Designing a minibinder against 3-hydroxyanthranilate 3,4-dioxygenase

The surface that this binder covers on 3-hydroxyanthranilate 3,4-dioxygenase is formed by a short helix, neighbouring strands and several loops. It combines nonpolar side chains, including a phenylalanine, with acidic and basic ones. The binder is a helical protein of 91 residues. All structures and binding outcomes here come from computer prediction, and none from a laboratory measurement.

Target sequence: MSEHTAATKPAHAAPAPGPVATADAFAAIDRLWSPHVLARVNDHEVRLAKVEGDHIWHVHDDTDEFFLVLDGRLDIGLREHGRERTVSLKRGSAFCVPRGVEHRPSSPEGASLLLVESAGTLSTGDRTGEEVPAHVDSTRGHELG

Starting binder sequence: MSEAERIVEAHYAALNAGGLDAAELDAIAQSMRDVVREAARRGEGFPPSVERSLREIQQAIKDGEDLGFITIRLQNAARRMLRQIRERAAQ

At the start, the binder engages mainly through its fourth helix. Its Phe69 and Ile72 rest against target Phe26, Arg73 pairs with target Asp71, and Arg79, Arg80 and Arg83 gather around target Glu52. Outside that helix, binder Arg52 and Ser53 meet target Glu109, and binder Glu65 pairs with target Arg91. Each new design makes one substitution in the best binder so far, called the working design, and is compared with it.

What does Arg73His do in the binder's fourth helix? It makes the modelled interaction much weaker. The arginine lies against target Asp71 and forms a salt bridge with it, although it also sits near the positive charge of target Arg91. With histidine, the binder cannot be placed reliably on the target. A shorter, mostly neutral side chain is probably a poor replacement in that charge pair. The starting sequence remains the working design.

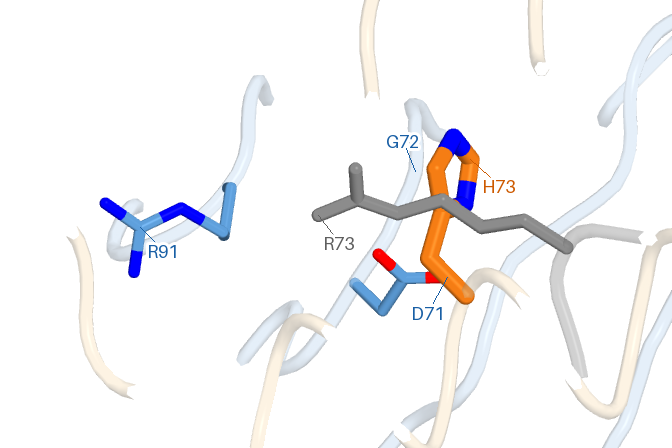
Arg73His is shown with target Asp71, Gly72 and Arg91, with the old side chain in gray, the new one in orange and target residues in blue. The close-ups each come from a single predicted structure, whose polar contacts are dashed; only those that persist from model to model count as bonds in the text.

How does Asn76Phe fare, one turn along the same helix? The modelled interaction becomes much stronger. Asparagine only grazes target Glu52, Glu109, Gly110 and Ala111, whereas phenylalanine settles against Val51, Glu52, Gly110 and Ala111. The larger, nonpolar side chain appears to fill space that the small amide leaves open, and a target glycine, having no side chain, lets a ring approach the backbone closely. Phe76 is carried forward in the working design.

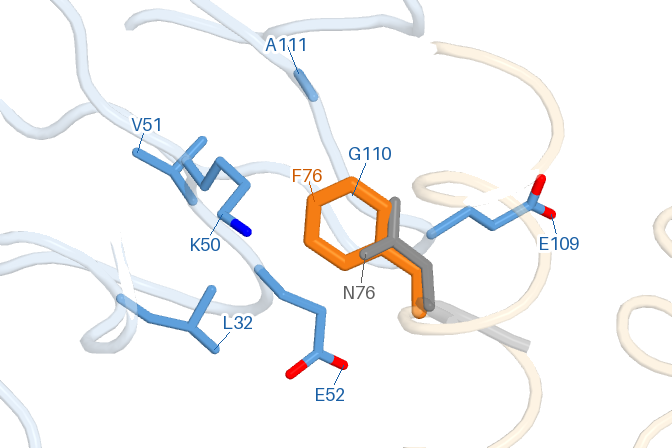
Asn76Phe is shown among target Leu32, Lys50, Val51, Glu52, Glu109, Gly110 and Ala111.

What happens with Ser49Asn in the third helix? Predicted binding stays about the same. Serine makes only marginal contact with target Glu109, while the longer asparagine lies against it and forms a hydrogen bond. The added bond brings no clear benefit, perhaps because both partners give up bonds to water to make it. The substitution is not kept.

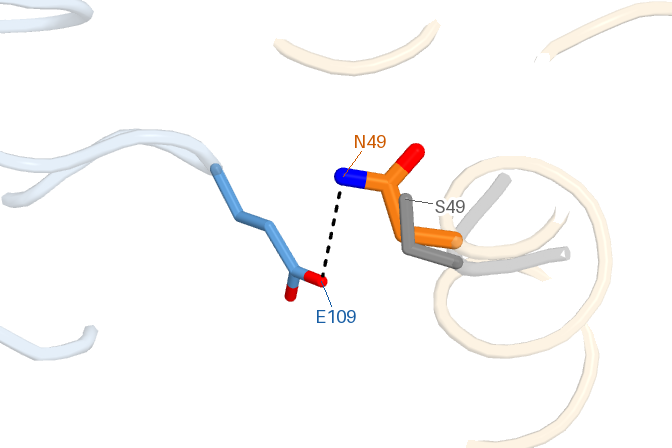
Ser49Asn is shown beside target Glu109.

Does Glu65Asp, in the loop before the fourth helix, make a difference? The strength of the modelled interaction hardly changes. Aspartate is one carbon shorter than glutamate but still forms the salt bridge to target Arg91, which suggests that either acid can serve. Elsewhere, binder Ser53 loses its hydrogen bond to target Glu109 at no evident cost. The working design retains Glu65.

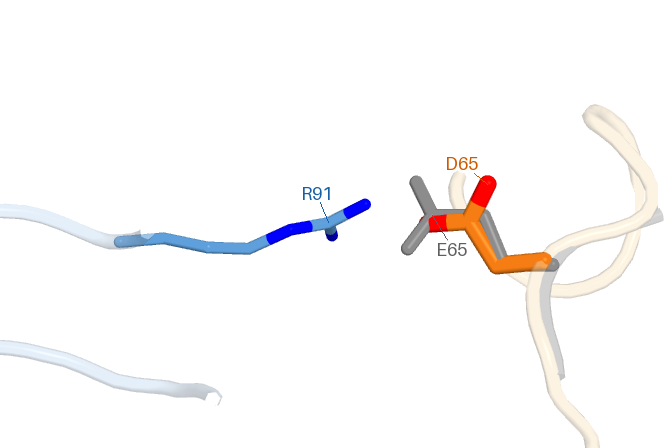
Glu65Asp is shown beside target Arg91.

What follows from Ile72Val in the fourth helix? The modelled interaction gets stronger. Isoleucine contacts target Phe26, and the smaller valine contacts both Phe26 and Ala27. Nearby, binder Gln75 gains hydrogen bonds to target Lys50 and the backbone of Ala27, while binder Phe69 trades contact with target Ser112 for Leu70. The bond from binder Ser53 to target Glu109 is lost. Removing one carbon may let the helix seat more snugly, so that its neighbours benefit too. Val72 joins Phe76 in the working design.

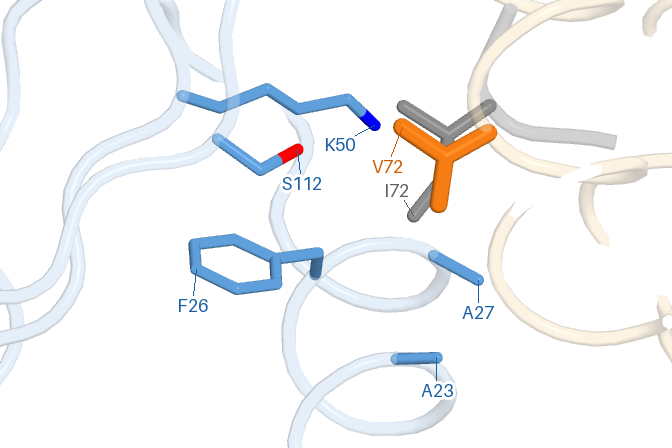
Ile72Val is shown with target Ala23, Phe26, Ala27, Lys50 and Ser112.

How does the binder's loop respond to Glu65Trp? The result is a weaker modelled interaction. Tryptophan leans against target Arg91, but the salt bridge that glutamate makes is gone. Although aromatic rings can associate favourably with arginine, this result and the tolerance of aspartate suggest that a negative charge is more useful here. Glu65 stays.

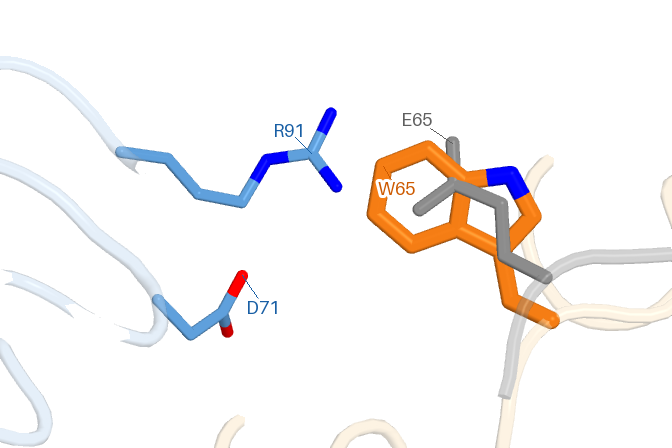
Glu65Trp is shown near target Asp71 and Arg91.

What does Arg73His do now that Val72 and Phe76 are present? Once again, the modelled interaction is far weaker. This time histidine forms a hydrogen bond to target Asp71 in place of arginine's salt bridge. The binder also loses the pairing of its Glu65 with target Arg91 and the packing of its Arg80 against target Glu109. Any relief from removing a positive charge near target Arg91 seems too small to offset these losses, and the design is set aside.

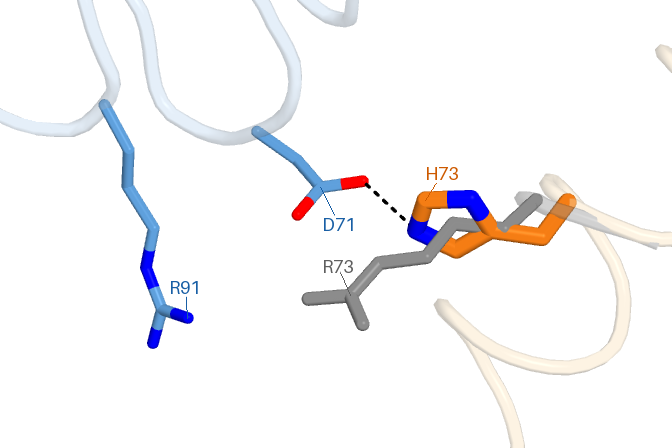
Arg73His is shown with target Asp71 and Arg91.

What is the effect of Ser53Arg in the third helix? It leaves the modelled interaction at much the same strength. Serine only brushes target Glu109 in the working design, and arginine does no more, despite its opposite charge. Binder Arg80 meanwhile loses its packing and backbone hydrogen bond with that glutamate. Placing a positive residue near an acid does not guarantee a salt bridge. Ser53 is retained.

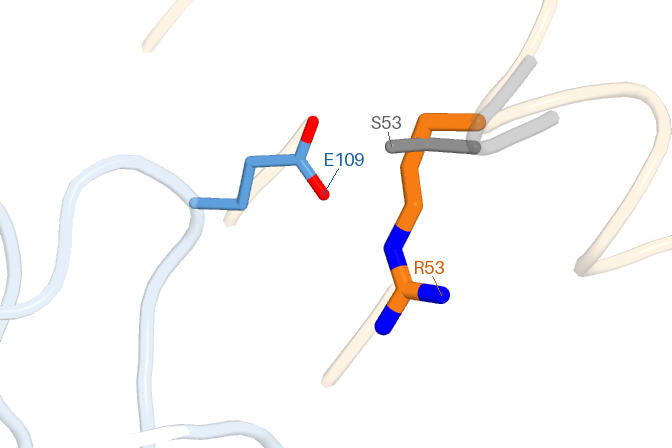
Ser53Arg is shown beside target Glu109.

How does Arg80Phe, further along the fourth helix, compare? The modelled interaction weakens. Arginine lies against target Glu52 and Glu109, forming a salt bridge with the former and a hydrogen bond to the backbone of the latter. Phenylalanine finds no consistent contact with the target. A ring with neither a charge nor a hydrogen bond donor appears ill suited to this acidic patch, so Arg80 remains.

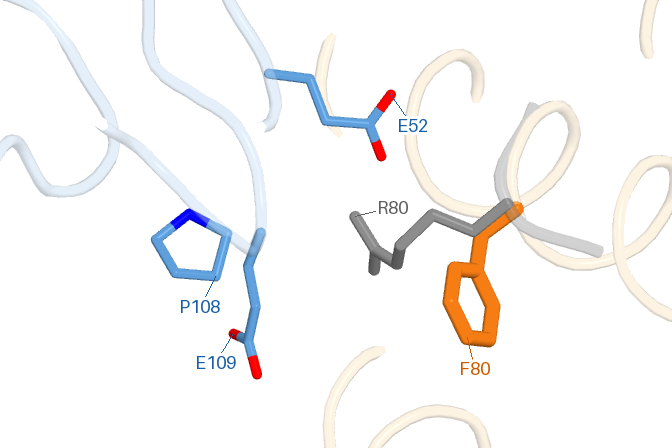
Arg80Phe is shown with target Glu52, Pro108 and Glu109.

Does Tyr12His, over in the first helix, change anything? Predicted binding is essentially unchanged. Tyrosine just reaches target Asp30, and the smaller histidine has no lasting contact at all. This position seems to lie at the fringe of the interface, with little to lose. The working design keeps its tyrosine.

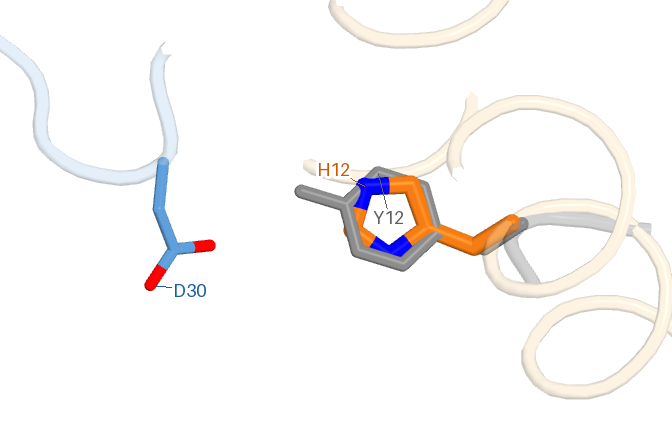
Tyr12His is shown near target Asp30.

What comes of Arg73Tyr in the fourth helix? The modelled interaction weakens sharply. Tyrosine cannot reproduce arginine's salt bridge to target Asp71, and the prediction yields no dependable arrangement of the complex from which to read new contacts. Together with the histidine designs, this points to a need for arginine's charge and flexible reach. Arg73 stays in place.

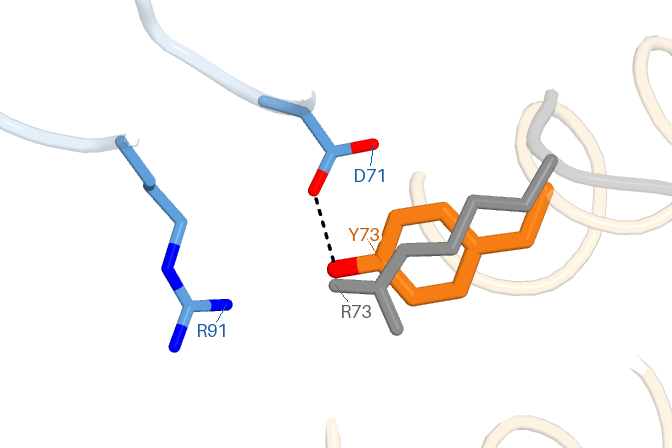
Arg73Tyr is shown with target Asp71 and Arg91.

What happens when Phe76Leu exchanges a ring for a branched chain? The modelled interaction holds about level. Phenylalanine in the working design contacts target Lys50, Val51, Glu52, Gly110 and Ala111. Leucine keeps Lys50 and Gly110, and binder Val72 now touches target Lys50 as well. An aromatic ring is apparently not essential if a nonpolar side chain reaches far enough. With no clear gain from leucine, the working design continues with Phe76.

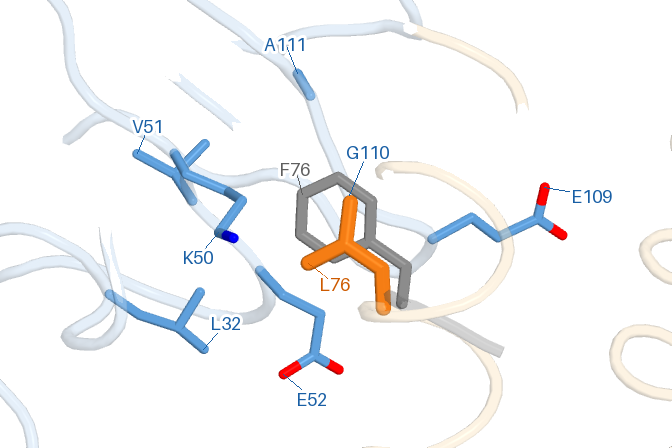
Phe76Leu is shown among target Leu32, Lys50, Val51, Glu52, Glu109, Gly110 and Ala111.

How does Arg80Leu fare opposite the target's glutamates? It gives a weaker modelled interaction. Like phenylalanine at this position, leucine makes no persistent contact, giving up the salt bridge to target Glu52 and the hydrogen bond to the backbone of target Glu109. Since nonpolar residues of different shapes both fall short, the missing charge and polar reach are the likely cause. The substitution is dropped.

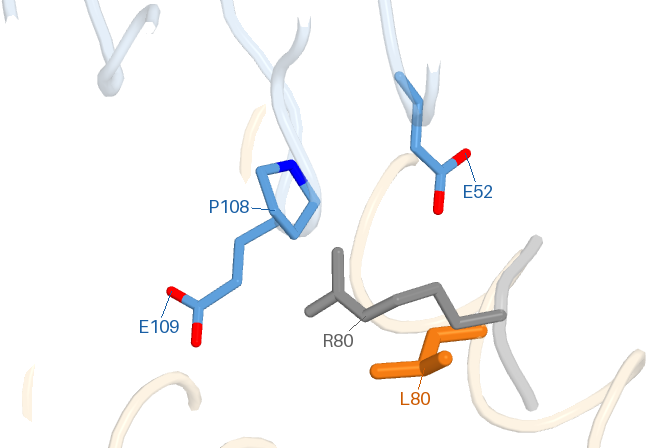
Arg80Leu is shown with target Glu52, Pro108 and Glu109.

What does Val72Ala do where the fourth helix meets the target's helix? The modelled interaction becomes much weaker. Valine nestles against target Phe26 and Ala27, while alanine only skims Phe26, Lys50 and Ser112. Trimming isoleucine to valine helps, but a lone methyl group probably leaves too little nonpolar surface to cover the target's ring. Val72 is kept.

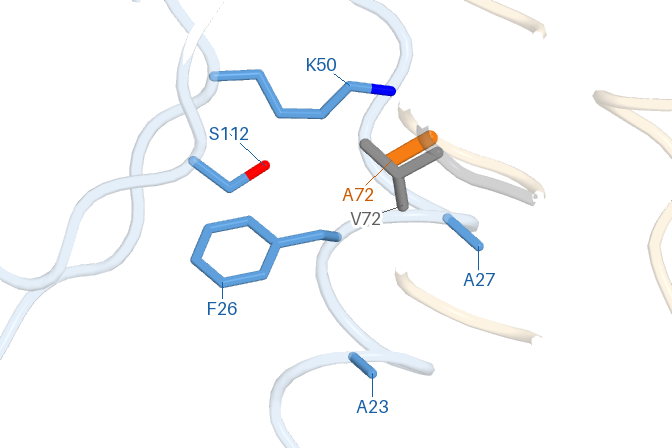
Val72Ala is shown with target Ala23, Phe26, Ala27, Lys50 and Ser112.

What about Ala77Val, also in the fourth helix? There is no appreciable change in predicted binding. Neither alanine nor valine makes regular contact with the target, even though the position is next to binder Phe76. Successive residues in a helix point about a hundred degrees apart, so neighbours in sequence can have very different roles. The working design keeps Ala77.

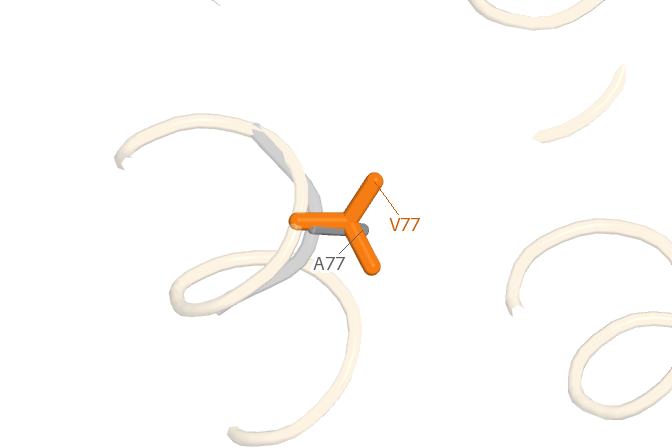
Ala77Val is shown with no target residue close enough to be drawn.

How does the added hydroxyl of Phe76Tyr affect the complex? It weakens the modelled interaction greatly. Tyrosine preserves the ring's contacts with target Lys50, Glu52, Gly110 and Ala111, loses the packing against Val51, and forms hydrogen bonds to the backbone of Val51 and Ala111. These contacts do not explain so large a drop. The hydroxyl may crowd the site, or cost more to strip of water than its new bonds return. Phe76 remains.

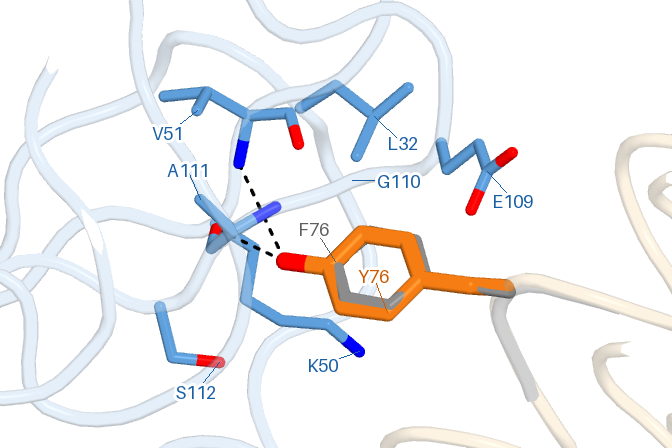
Phe76Tyr is shown among target Leu32, Lys50, Val51, Glu109, Gly110, Ala111 and Ser112.

What is the result of Val72Arg? The modelled interaction is far weaker. Where valine sits against target Phe26 and Ala27, arginine leaves the placement of the whole binder uncertain. A long, charged side chain probably fits poorly in a nonpolar spot where even isoleucine does less well than valine, and nearby target Lys50 could repel it. The working design is unchanged.

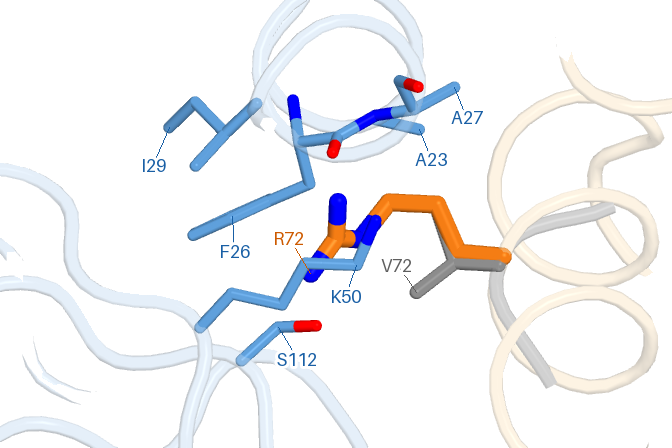
Val72Arg is laid onto the earlier design's pose, with target Ala23, Phe26, Ala27, Ile29, Lys50 and Ser112.

How does Phe76Val compare with the working design? Its modelled interaction is much weaker. Valine touches target Lys50 and Glu52 but loses the ring's packing against Val51, Gly110 and Ala111. Binder Arg80 lets go of target Glu109, and binder Glu56 comes close to that same negative charge. New contacts from binder Tyr12 to target Asp30 and from binder Phe69 to target Ser112 do not make up the difference. Since leucine reaches target Gly110 and is tolerated, valine is probably too short. It is not adopted.

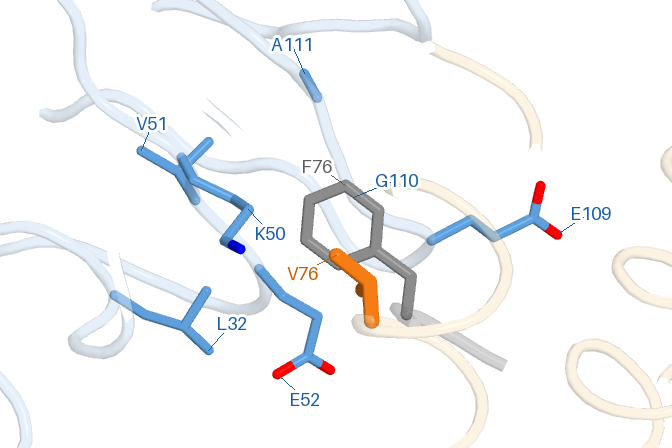
Phe76Val is shown among target Leu32, Lys50, Val51, Glu52, Glu109, Gly110 and Ala111.

The best design overall is Ile72Val/Asn76Phe. Its modelled interaction is much stronger than that of the starting binder, and its interface is predicted with confidence.

Final binder sequence: MSEAERIVEAHYAALNAGGLDAAELDAIAQSMRDVVREAARRGEGFPPSVERSLREIQQAIKDGEDLGFITVRLQFAARRMLRQIRERAAQ

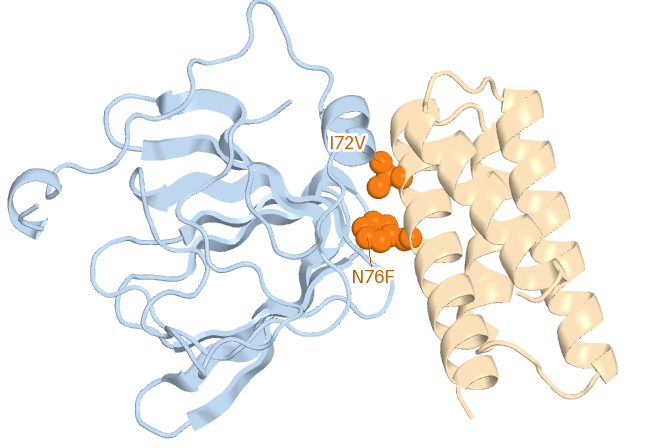
The whole final complex is shown with the target in pale blue, the binder in pale orange and the side chains of Ile72Val/Asn76Phe as orange spheres.

Against this target, the predictions favour a helix with closely fitted nonpolar residues flanked by complementary charges. Binder position 76 does best with phenylalanine or leucine reaching target Gly110, and much less well with short valine or with the polar groups of asparagine and tyrosine. Position 72 favours valine against target Phe26 and Ala27: isoleucine is less suitable, and alanine and arginine are far poorer. Binder Phe69, Gln75 and Arg79 extend the contact surface, and Arg52 and Arg83 add salt bridges, although no substitution tests them.

Around that centre, the predictions favour arginine at binder position 73 for target Asp71, arginine at 80 for target Glu52 and Glu109, and either acidic residue at 65 for target Arg91. The substitutions tried at binder positions 12, 49, 53 and 77 matter little. For strong predicted binding, avoid trading those salt bridges for uncharged side chains, and put size and nonpolar fit ahead of extra hydrogen bonds at the centre of the interface.